# Engineering a nanobody against a cyanobacterial HEAT repeat protein

A surface crowded with charges is hard to bind, because each charged group that a binder covers gives up water and needs a partner in return. The site considered here, on a HEAT repeat domain-containing protein from Cyanophyceae, mixes many acidic side chains with arginines and a few hydrophobic residues, spread over helices and a loop.

Target sequence: MTETKYYQQDTDLWHQLIDREKAYLEIRQNFLNSCQSKVELIRKALQNPTERGAALQILNYLTLEERQSLFDELIKLASVGHSDIELVHSAILSFDKIWLLDNIENHAESLLKKGTDEEYRRLLELYIQIDDGLTQRLVMKALQQKDPEIQEAGEDFENYLKTKRENLM

Starting nanobody sequence: QGQLVESGGGLVQPGGSLRLSCADAGDTFSGYTYAWYRQAPGKERELVARINTDGSTDYADFVKGRFTISRDNAKSTLYLQMNSLKPEDTAMYYCARIYYRFVNKVYWGQGTRVTVSA

The predicted pose of the binder on its target:
Amino acid sequence: MTETKYYQQDTDLWHQLIDREKAYLEIRQNFLNSCQSKVELIRKALQNPTERGAALQILNYLTLEERQSLFDELIKLASVGHSDIELVHSAILSFDKIWLLDNIENHAESLLKKGTDEEYRRLLELYIQIDDGLTQRLVMKALQQKDPEIQEAGEDFENYLKTKRENLM
Amino acid sequence: QGQLVESGGGLVQPGGSLRLSCADAGDTFSGYTYAWYRQAPGKERELVARINTDGSTDYADFVKGRFTISRDNAKSTLYLQMNSLKPEDTAMYYCARIYYRFVNKVYWGQGTRVTVSA
């Protein structure tokens, strides 16, 4: 029967998928336990668009200190648009909020100084998920720039914050 | 901020095909949602098709089955394959780059003209 043939082929594909996942999990654990240079390999992978998604996912299994040592790469990736931007936001938001508030502006400083409205908008998208006060500080910084497109980014997010407050009231 | 440049428009007979292209300079192409809009004379600009960063697509009801949106992230190029063209498809076609999160920002191209007539 044609339906029976397709059902068996689909079941075989599913089992192949499961077998490959099991193999991956074993290899991942060996990498985490045995690789001496794993942080530096992950740092390089974060810089490579084809490896970046895998690097972001494996961050979940690193120690806090290892993740913190990669924060500069994470904030850089958060400052521009790409297909993994939501994974980058998830990785950053997994950090302690107090630690983020103490550290994120320093890591963002050089990116904003050299940046365009793109870096401002992307970091504002991240900051709004962390803290409104943090976001308002970046809004004010954007409004003080000479570039009208950066000023527009500041105005847009200022209006967003105002609307957010009004809707909660 | 990249520049959006559409091409591939022209005059075509009913039932014909055209492929529109939109180049977006820069290496951030893969991080945006892109769309094609169209505007016929005297009408409002309307969505034709949208393609998200994950490759998922949405089509307006009037073009489903006839048009296909696609993206090539390596070439930073958006495409619209238009088949079975009808006179009512005559319009200026615009490429759009869209921000999604929290604050929407739409960047428009200059447009490319499509004329479908016998």
């Amino acid at each position: 029967m044609t339906e029976t043939k397709y059902y068996q082929q689909d079941t075989d594909l599913w089992h192949q998928l499961i077998d490959r996942e099991k193999a991956y999990l074993e290899i991942r654990q060996n990498f985490l336990n045995s690789c001496q240079s794993k942080v530096e390999l992950i740092r390089k992978a974060l810089q490579n668009p084809t490896e970046r998604g895998a690097a972001l996912q494996i961050l979940n299994y690193l120690t806090l200190e290892e993740r913190q040592s990669l924060f500069d790469e994470l904030i850089k990736l958060a400052s521009v648009g790409h297909s993994d931007i939501e994974l980058v936001h998830s990785a950053i938001l997994s950090f302690d909020k107090i630690w983020l508030l103490d550290n994120i502006e320093n890591h963002a400083e050089s990116l904003l100084k050299k940046g365009t409205d793109e870096e401002y908008r992307r970091l504002l998208e991240l900051y709004i998920q962390i803290d409104d006060g943090l976001t308002q500080r970046l809004v004010m910084k954007a409004l003080q720039q000479k570039d009208p497109e950066i000023q527009e980014a500041g105005e847009d997010f200022e209006n967003y914050l105002k609307t957010k407050r009004e809707n909660l009231m | 901020q990249g520049q959006l440049v559409e091409s591939g428009g022209g005059l075509v007979q009913p039932g014909g095909s055209l492929r529109l292209s939109c180049a977006d300079a820069g290496d951030t192409f893969s991080g945006y949602t892109y769309a094609w809009y169209r505007q016929a004379p005297g009408k409002e600009r309307e969505l034709v098709a949208r393609i998200n960063t994950d490759g998922s697509t949405d089509y307006a009801d009037f073009v489903k089955g006839r048009f296909t949106i696609s993206r090539d992230n390596a070439k930073s190029t958006l495409y619209l394959q238009m088949n079975s063209l009808k006179p009512e498809d005559t319009a200026m076609y615009y490429c759009a780059r869209i921000y999604y999160r929290f604050v929407n920002k739409v960047y428009w191209g200059q447009g490319t003209r499509v004329t479908v007539s016998a």

Residues are numbered sequentially along each chain, not by an antibody convention. All structures and binding outcomes described here are computed predictions, not measurements.

The starting nanobody relies mainly on its CDR3 loop. Its Arg101 hydrogen bonds to target His89 and Gln129, its Phe102 and Val103 lie around target Tyr160, and its Lys105 forms a salt bridge with target Glu152. From CDR1, Thr28 meets target Gly81 and Tyr32 hydrogen bonds to target Glu118. Each design changes the nanobody and is compared with the baseline, the best design so far.

Design 1. Changing Val103 to Phe is predicted to impair binding. The valine sits against target Asp156, Phe157 and Tyr160, whereas the variant cannot be placed reliably. The ring is probably too large for this space, and the starting design remains the baseline.

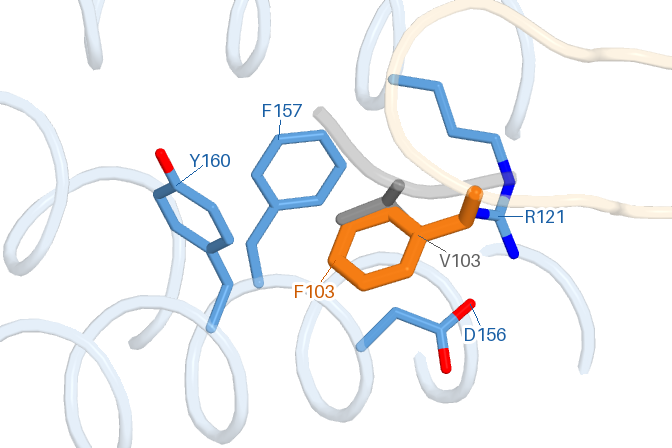
Val103 to Phe, with the old side chain in gray, the new one in orange and target Arg121, Asp156, Phe157 and Tyr160 in blue. Throughout, dashed lines are the polar contacts of just the one model drawn; the text goes by what most predictions agree on, which may be fewer bonds.

Design 2. Tyr100 to Gly with Arg101 to Glu is inferior by the score. Binder Tyr100 has no lasting contact, but Arg101 lies against target Glu125 besides making its hydrogen bonds. No dependable pose emerges. Repulsion from the acidic surface is plausible, although the two changes cannot be separated here.

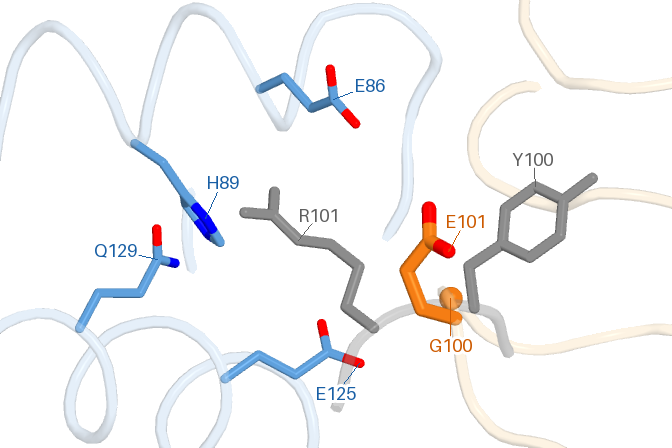
Arg101 to Glu and Tyr100 to Gly, overlaid on the baseline pose near target Glu86, His89, Glu125 and Gln129.

Design 3. With Ser30 to Thr and Arg101 to His, the nanobody is less likely to bind, by the model. Its Ser30 only grazes target Ser83, and the variant's placement is uncertain. Histidine, shorter than arginine and mostly neutral, may be a poor substitute beside target His89, Glu125 and Gln129.

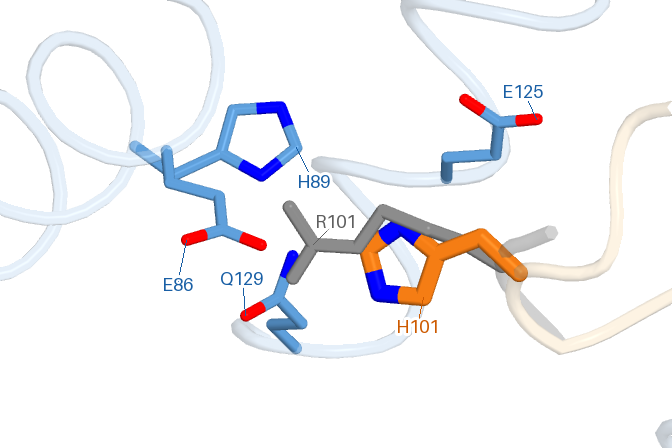
Arg101 to His, beside target Glu86, His89, Glu125 and Gln129.

Design 4. Asn52 to Ser and Tyr100 to Gly together are predicted to stabilize the complex, and both enter the baseline. Position 52, in CDR2, has no consistent contact before or after. Gly100 lightly touches target Arg122 and Glu125, and the binder's Arg101 backbone gains a hydrogen bond to that glutamate. Glycine's flexibility may let the loop settle closer, though the serine could also contribute.

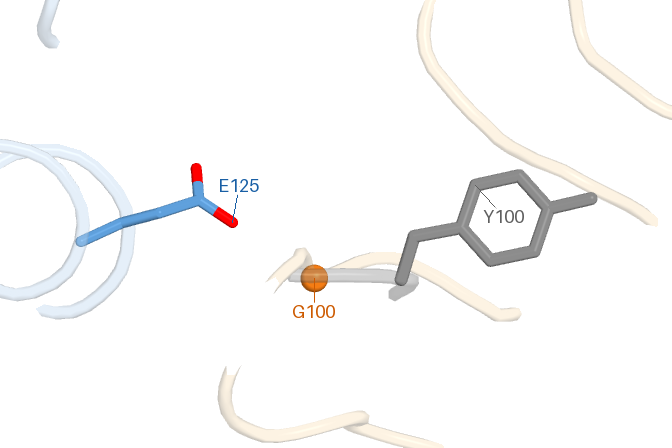
Tyr100 to Gly, beside target Glu125.

Design 5. Tyr99 to Leu is predicted to improve binding and is carried forward. Tyrosine rests against target Arg121 and Arg122; leucine also reaches Glu118. The backbones of binder Phe102 and Val103 gain hydrogen bonds to target Glu125, and binder Arg101 forms a salt bridge with target Glu86, although binder Tyr107 loses its hydrogen bond to target Asp117. The smaller side chain seems to seat the whole loop better.

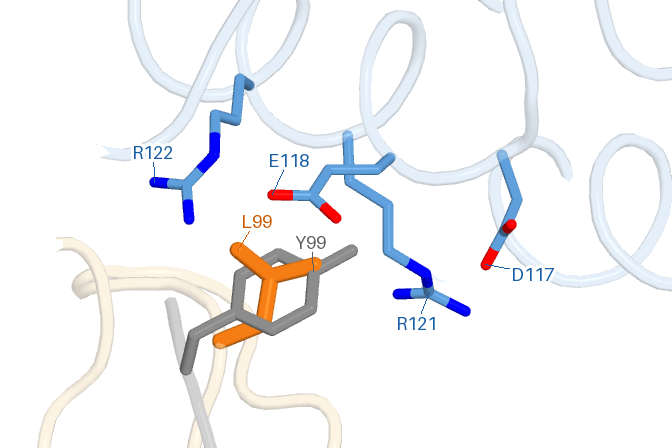
Tyr99 to Leu, among target Asp117, Glu118, Arg121 and Arg122.

Design 6. Thr53 to Ile with Asp54 to Gly is far inferior by the score. Threonine only brushes target Ser83 and Ile85, while isoleucine packs against Ser83; position 54 has no steady partner either way. Binder Val103 loses its backbone bond to target Glu125, but the contacts hardly explain so large a decline.

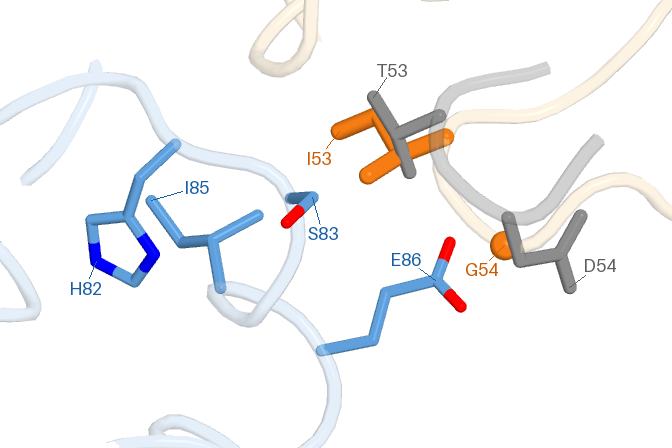
Thr53 to Ile and Asp54 to Gly, near target His82, Ser83, Ile85 and Glu86.

Design 7. Combining Asp54 to Gly with Arg101 to Glu is predicted to destabilize the complex greatly. The variant finds no reliable pose. Glutamate cannot replace arginine in the salt bridge to target Glu86 and would probably repel it, but Gly54, shared with design 6, is also suspect.

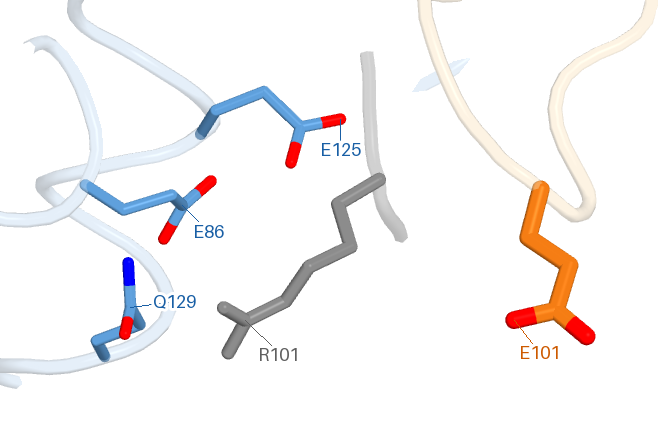
Arg101 to Glu, overlaid on the baseline pose near target Glu86, Glu125 and Gln129.

Design 8. Arg101 to Glu, now with Val106 to Ile, makes the nanobody much less likely to bind, by the model. Binder Val106 has no regular contact, and the variant's pose is again unresolved. Glu101 has now fared poorly with three different companions, which points toward the charge reversal.

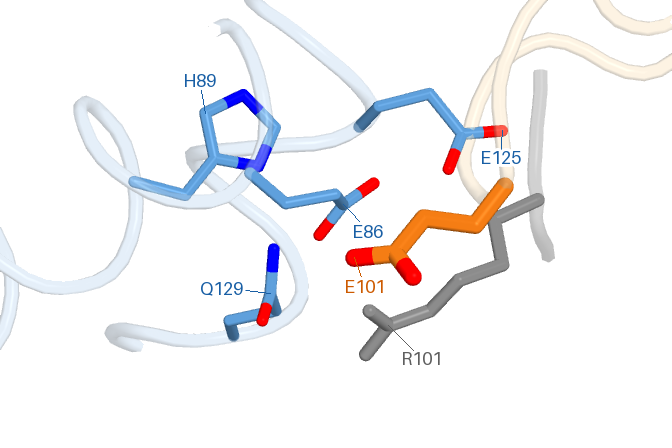
Arg101 to Glu, superimposed on the baseline pose with target Glu86, His89, Glu125 and Gln129.

Design 9. Phe102 to Lys is predicted to impair binding severely. The ring lies against target Glu125, Ile128, Gln129 and Tyr160, and without it no convincing arrangement is found. Even beside a glutamate, a positive charge apparently cannot replace a broad nonpolar face.

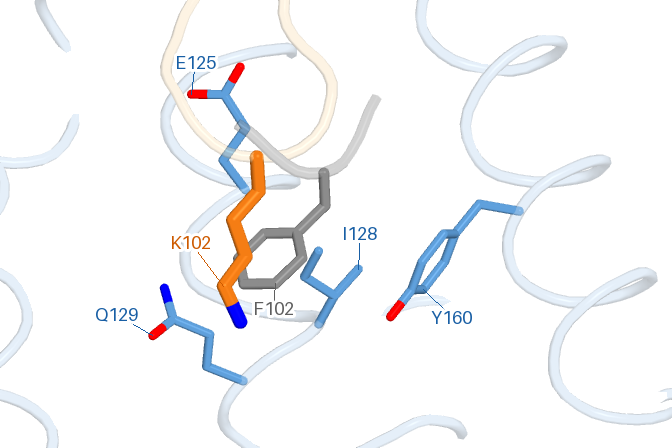
Phe102 to Lys, among target Glu125, Ile128, Gln129 and Tyr160.

Design 10. Thr53 to Ile with Asn104 to Glu is superior by the score and becomes the baseline. Binder Ile53 and Ser30 now pack against target Ser83, while position 104 stays without steady contact. However, binder Arg101 loses its salt bridge to target Glu86, and binder Asp54 comes near that like charge. Better packing may outweigh these costs, or Glu104 may act indirectly. Because design 6 also has Ile53, suspicion there shifts toward Gly54.

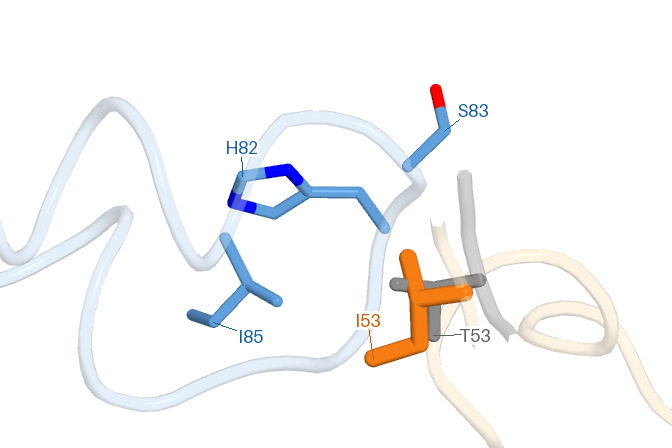
Thr53 to Ile, beside target His82, Ser83 and Ile85.

Design 11. Returning Leu99 to Tyr is predicted to destabilize the complex. Both side chains contact target Glu118, Arg121 and Arg122. Despite gains that include a salt bridge from binder Lys105 to target Glu149, binder Ser30 and Ile53 no longer pack against target Ser83. The larger ring may shift the nanobody away from that loop.

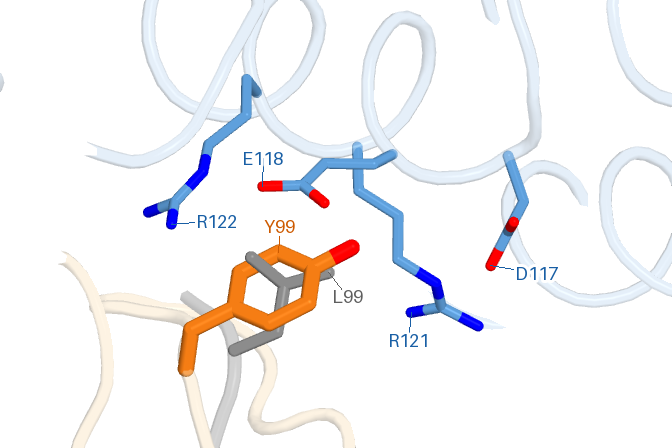
Leu99 to Tyr, among target Asp117, Glu118, Arg121 and Arg122.

Design 12. Val103 to Arg is far inferior by the score. Valine packs against target Asp156, Phe157 and Tyr160, with its backbone bonded to Glu125; the variant has no trustworthy pose. Given design 1, bulk probably matters more here than attraction to the nearby acids.

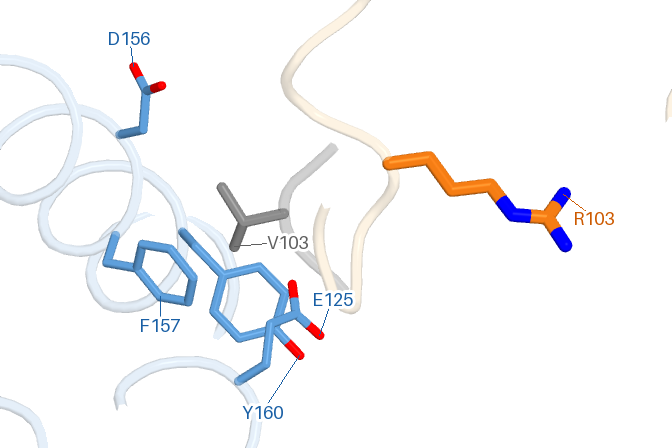
Val103 to Arg, overlaid on the baseline pose near target Glu125, Asp156, Phe157 and Tyr160.

Design 13. Ser30 to Gln with Gly31 to His leaves predicted binding about the same, so the baseline stands. Position 30 gives up its hydrogen bond and packing at target Ser83. His31 hydrogen bonds to target Glu118 as binder Tyr32 stops doing so. Binder Arg101 regains its salt bridge, but Phe102 loses contact with target Tyr160. Gains and losses appear to cancel.

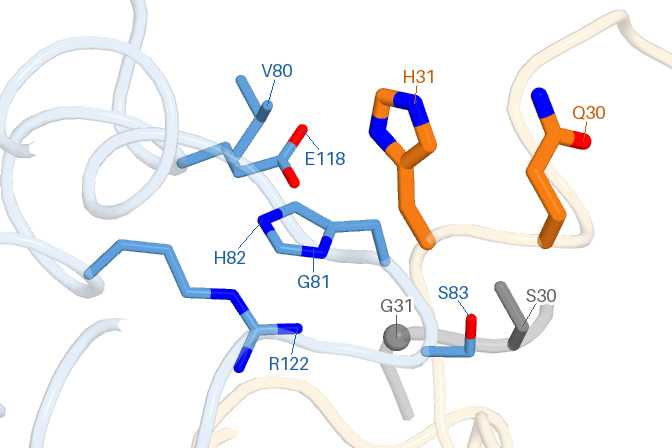
Gly31 to His and Ser30 to Gln, near target Gly81, His82, Ser83, Glu118 and Arg122.

Design 14. Thr33 to Ile with Leu99 to Tyr is predicted to impair binding. Position 33 has no consistent contact either way, and position 99 keeps its neighbors. Binder Tyr107 recovers its bond to target Asp117, but binder Ser30 loses its packing on target Ser83, and binder Phe102 its backbone bond to target Glu125. Design 11 suggests that tyrosine alone could account for the result.

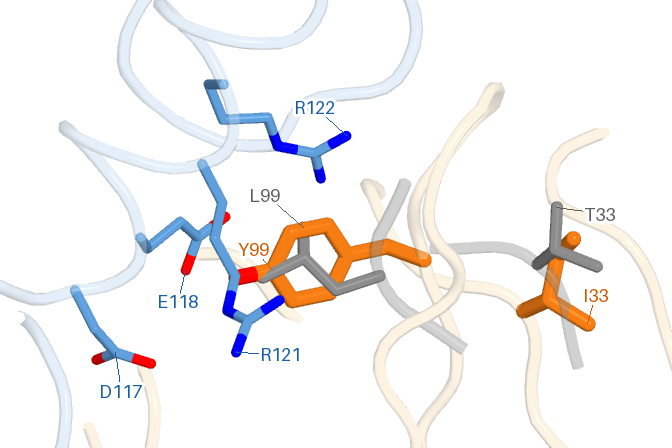
Leu99 to Tyr and Thr33 to Ile, with target Asp117, Glu118, Arg121 and Arg122.

Design 15. After Gly100 to Asn and Tyr107 to Glu, the model finds binding much less likely. The original residues only skim target Glu125 and Asp117, respectively, and the variant cannot be positioned with confidence. Asparagine may crowd the loop, or glutamate may repel target Asp117; neither change is tested alone.

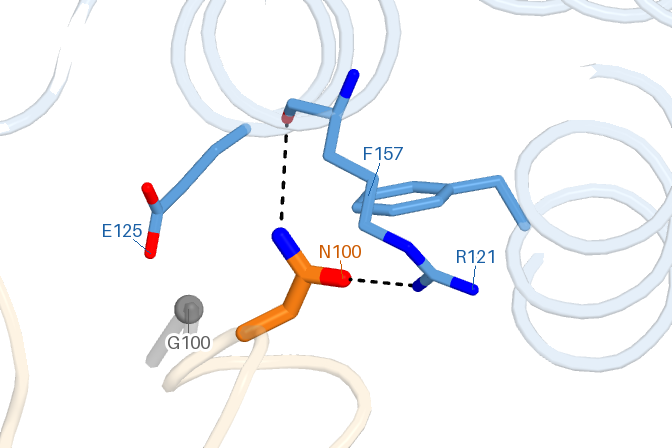
Gly100 to Asn, near target Arg121, Glu125 and Phe157.

Design 16. Leu99 to Thr with Val103 to Met is predicted to destabilize the complex greatly. Both changes replace packed side chains, and no reliable pose results. Threonine may cover target Glu118, Arg121 and Arg122 less well, while methionine may be too long for the space beside target Phe157 and Tyr160.

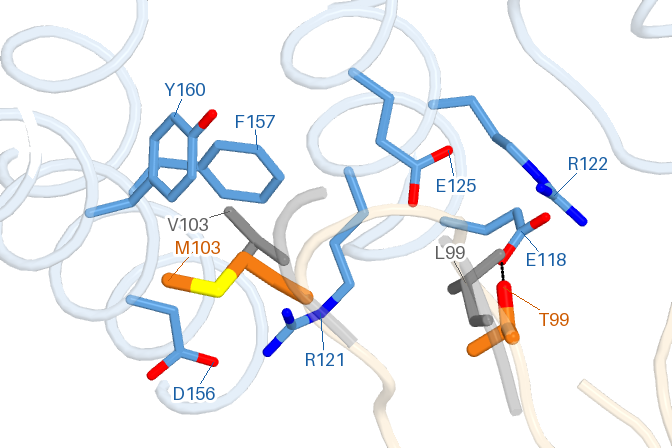
Val103 to Met and Leu99 to Thr, with target Glu118, Arg121, Arg122, Asp156, Phe157 and Tyr160.

The best overall is design 10, which is far superior to the start by the score and has a confidently predicted interface. It carries Asn52 to Ser, Thr53 to Ile, Tyr99 to Leu, Tyr100 to Gly and Asn104 to Glu.

Final nanobody sequence: QGQLVESGGGLVQPGGSLRLSCADAGDTFSGYTYAWYRQAPGKERELVARISIDGSTDYADFVKGRFTISRDNAKSTLYLQMNSLKPEDTAMYYCARILGRFVEKVYWGQGTRVTVSA

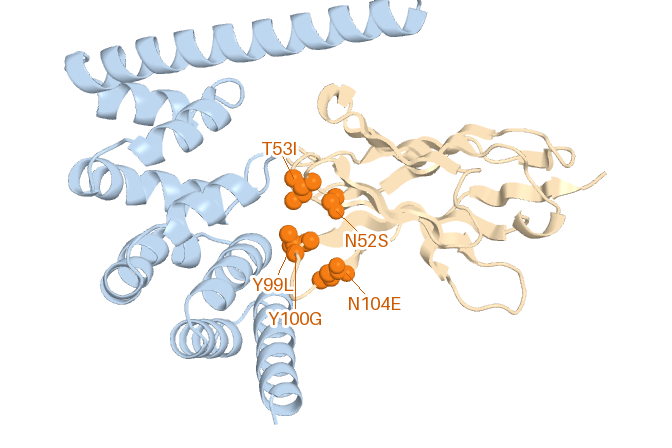
The final complex, with the target in pale blue, the nanobody in pale orange and the side chains that differ from the start as orange spheres.

For this target, the predictions favor a CDR3 whose backbone at positions 101 to 103 hydrogen bonds to target Glu125, surrounded by well-fitted nonpolar side chains: leucine at 99, an aromatic ring at 102 and a compact valine at 103. They also favor arginine at 101 and glycine at 100, though neither position is changed alone. Around this core, binder Tyr32 and Lys105 pair with target Glu118 and Glu152, while binder Thr28, Ser30 and Ile53 hold the target loop from Gly81 to Ser83. The predictions argue against tyrosine at 99, glutamate at 101, lysine at 102, larger side chains at 103 and, less certainly, glycine at 54. Despite the site's acidity, they favor close packing over added positive charge at the core.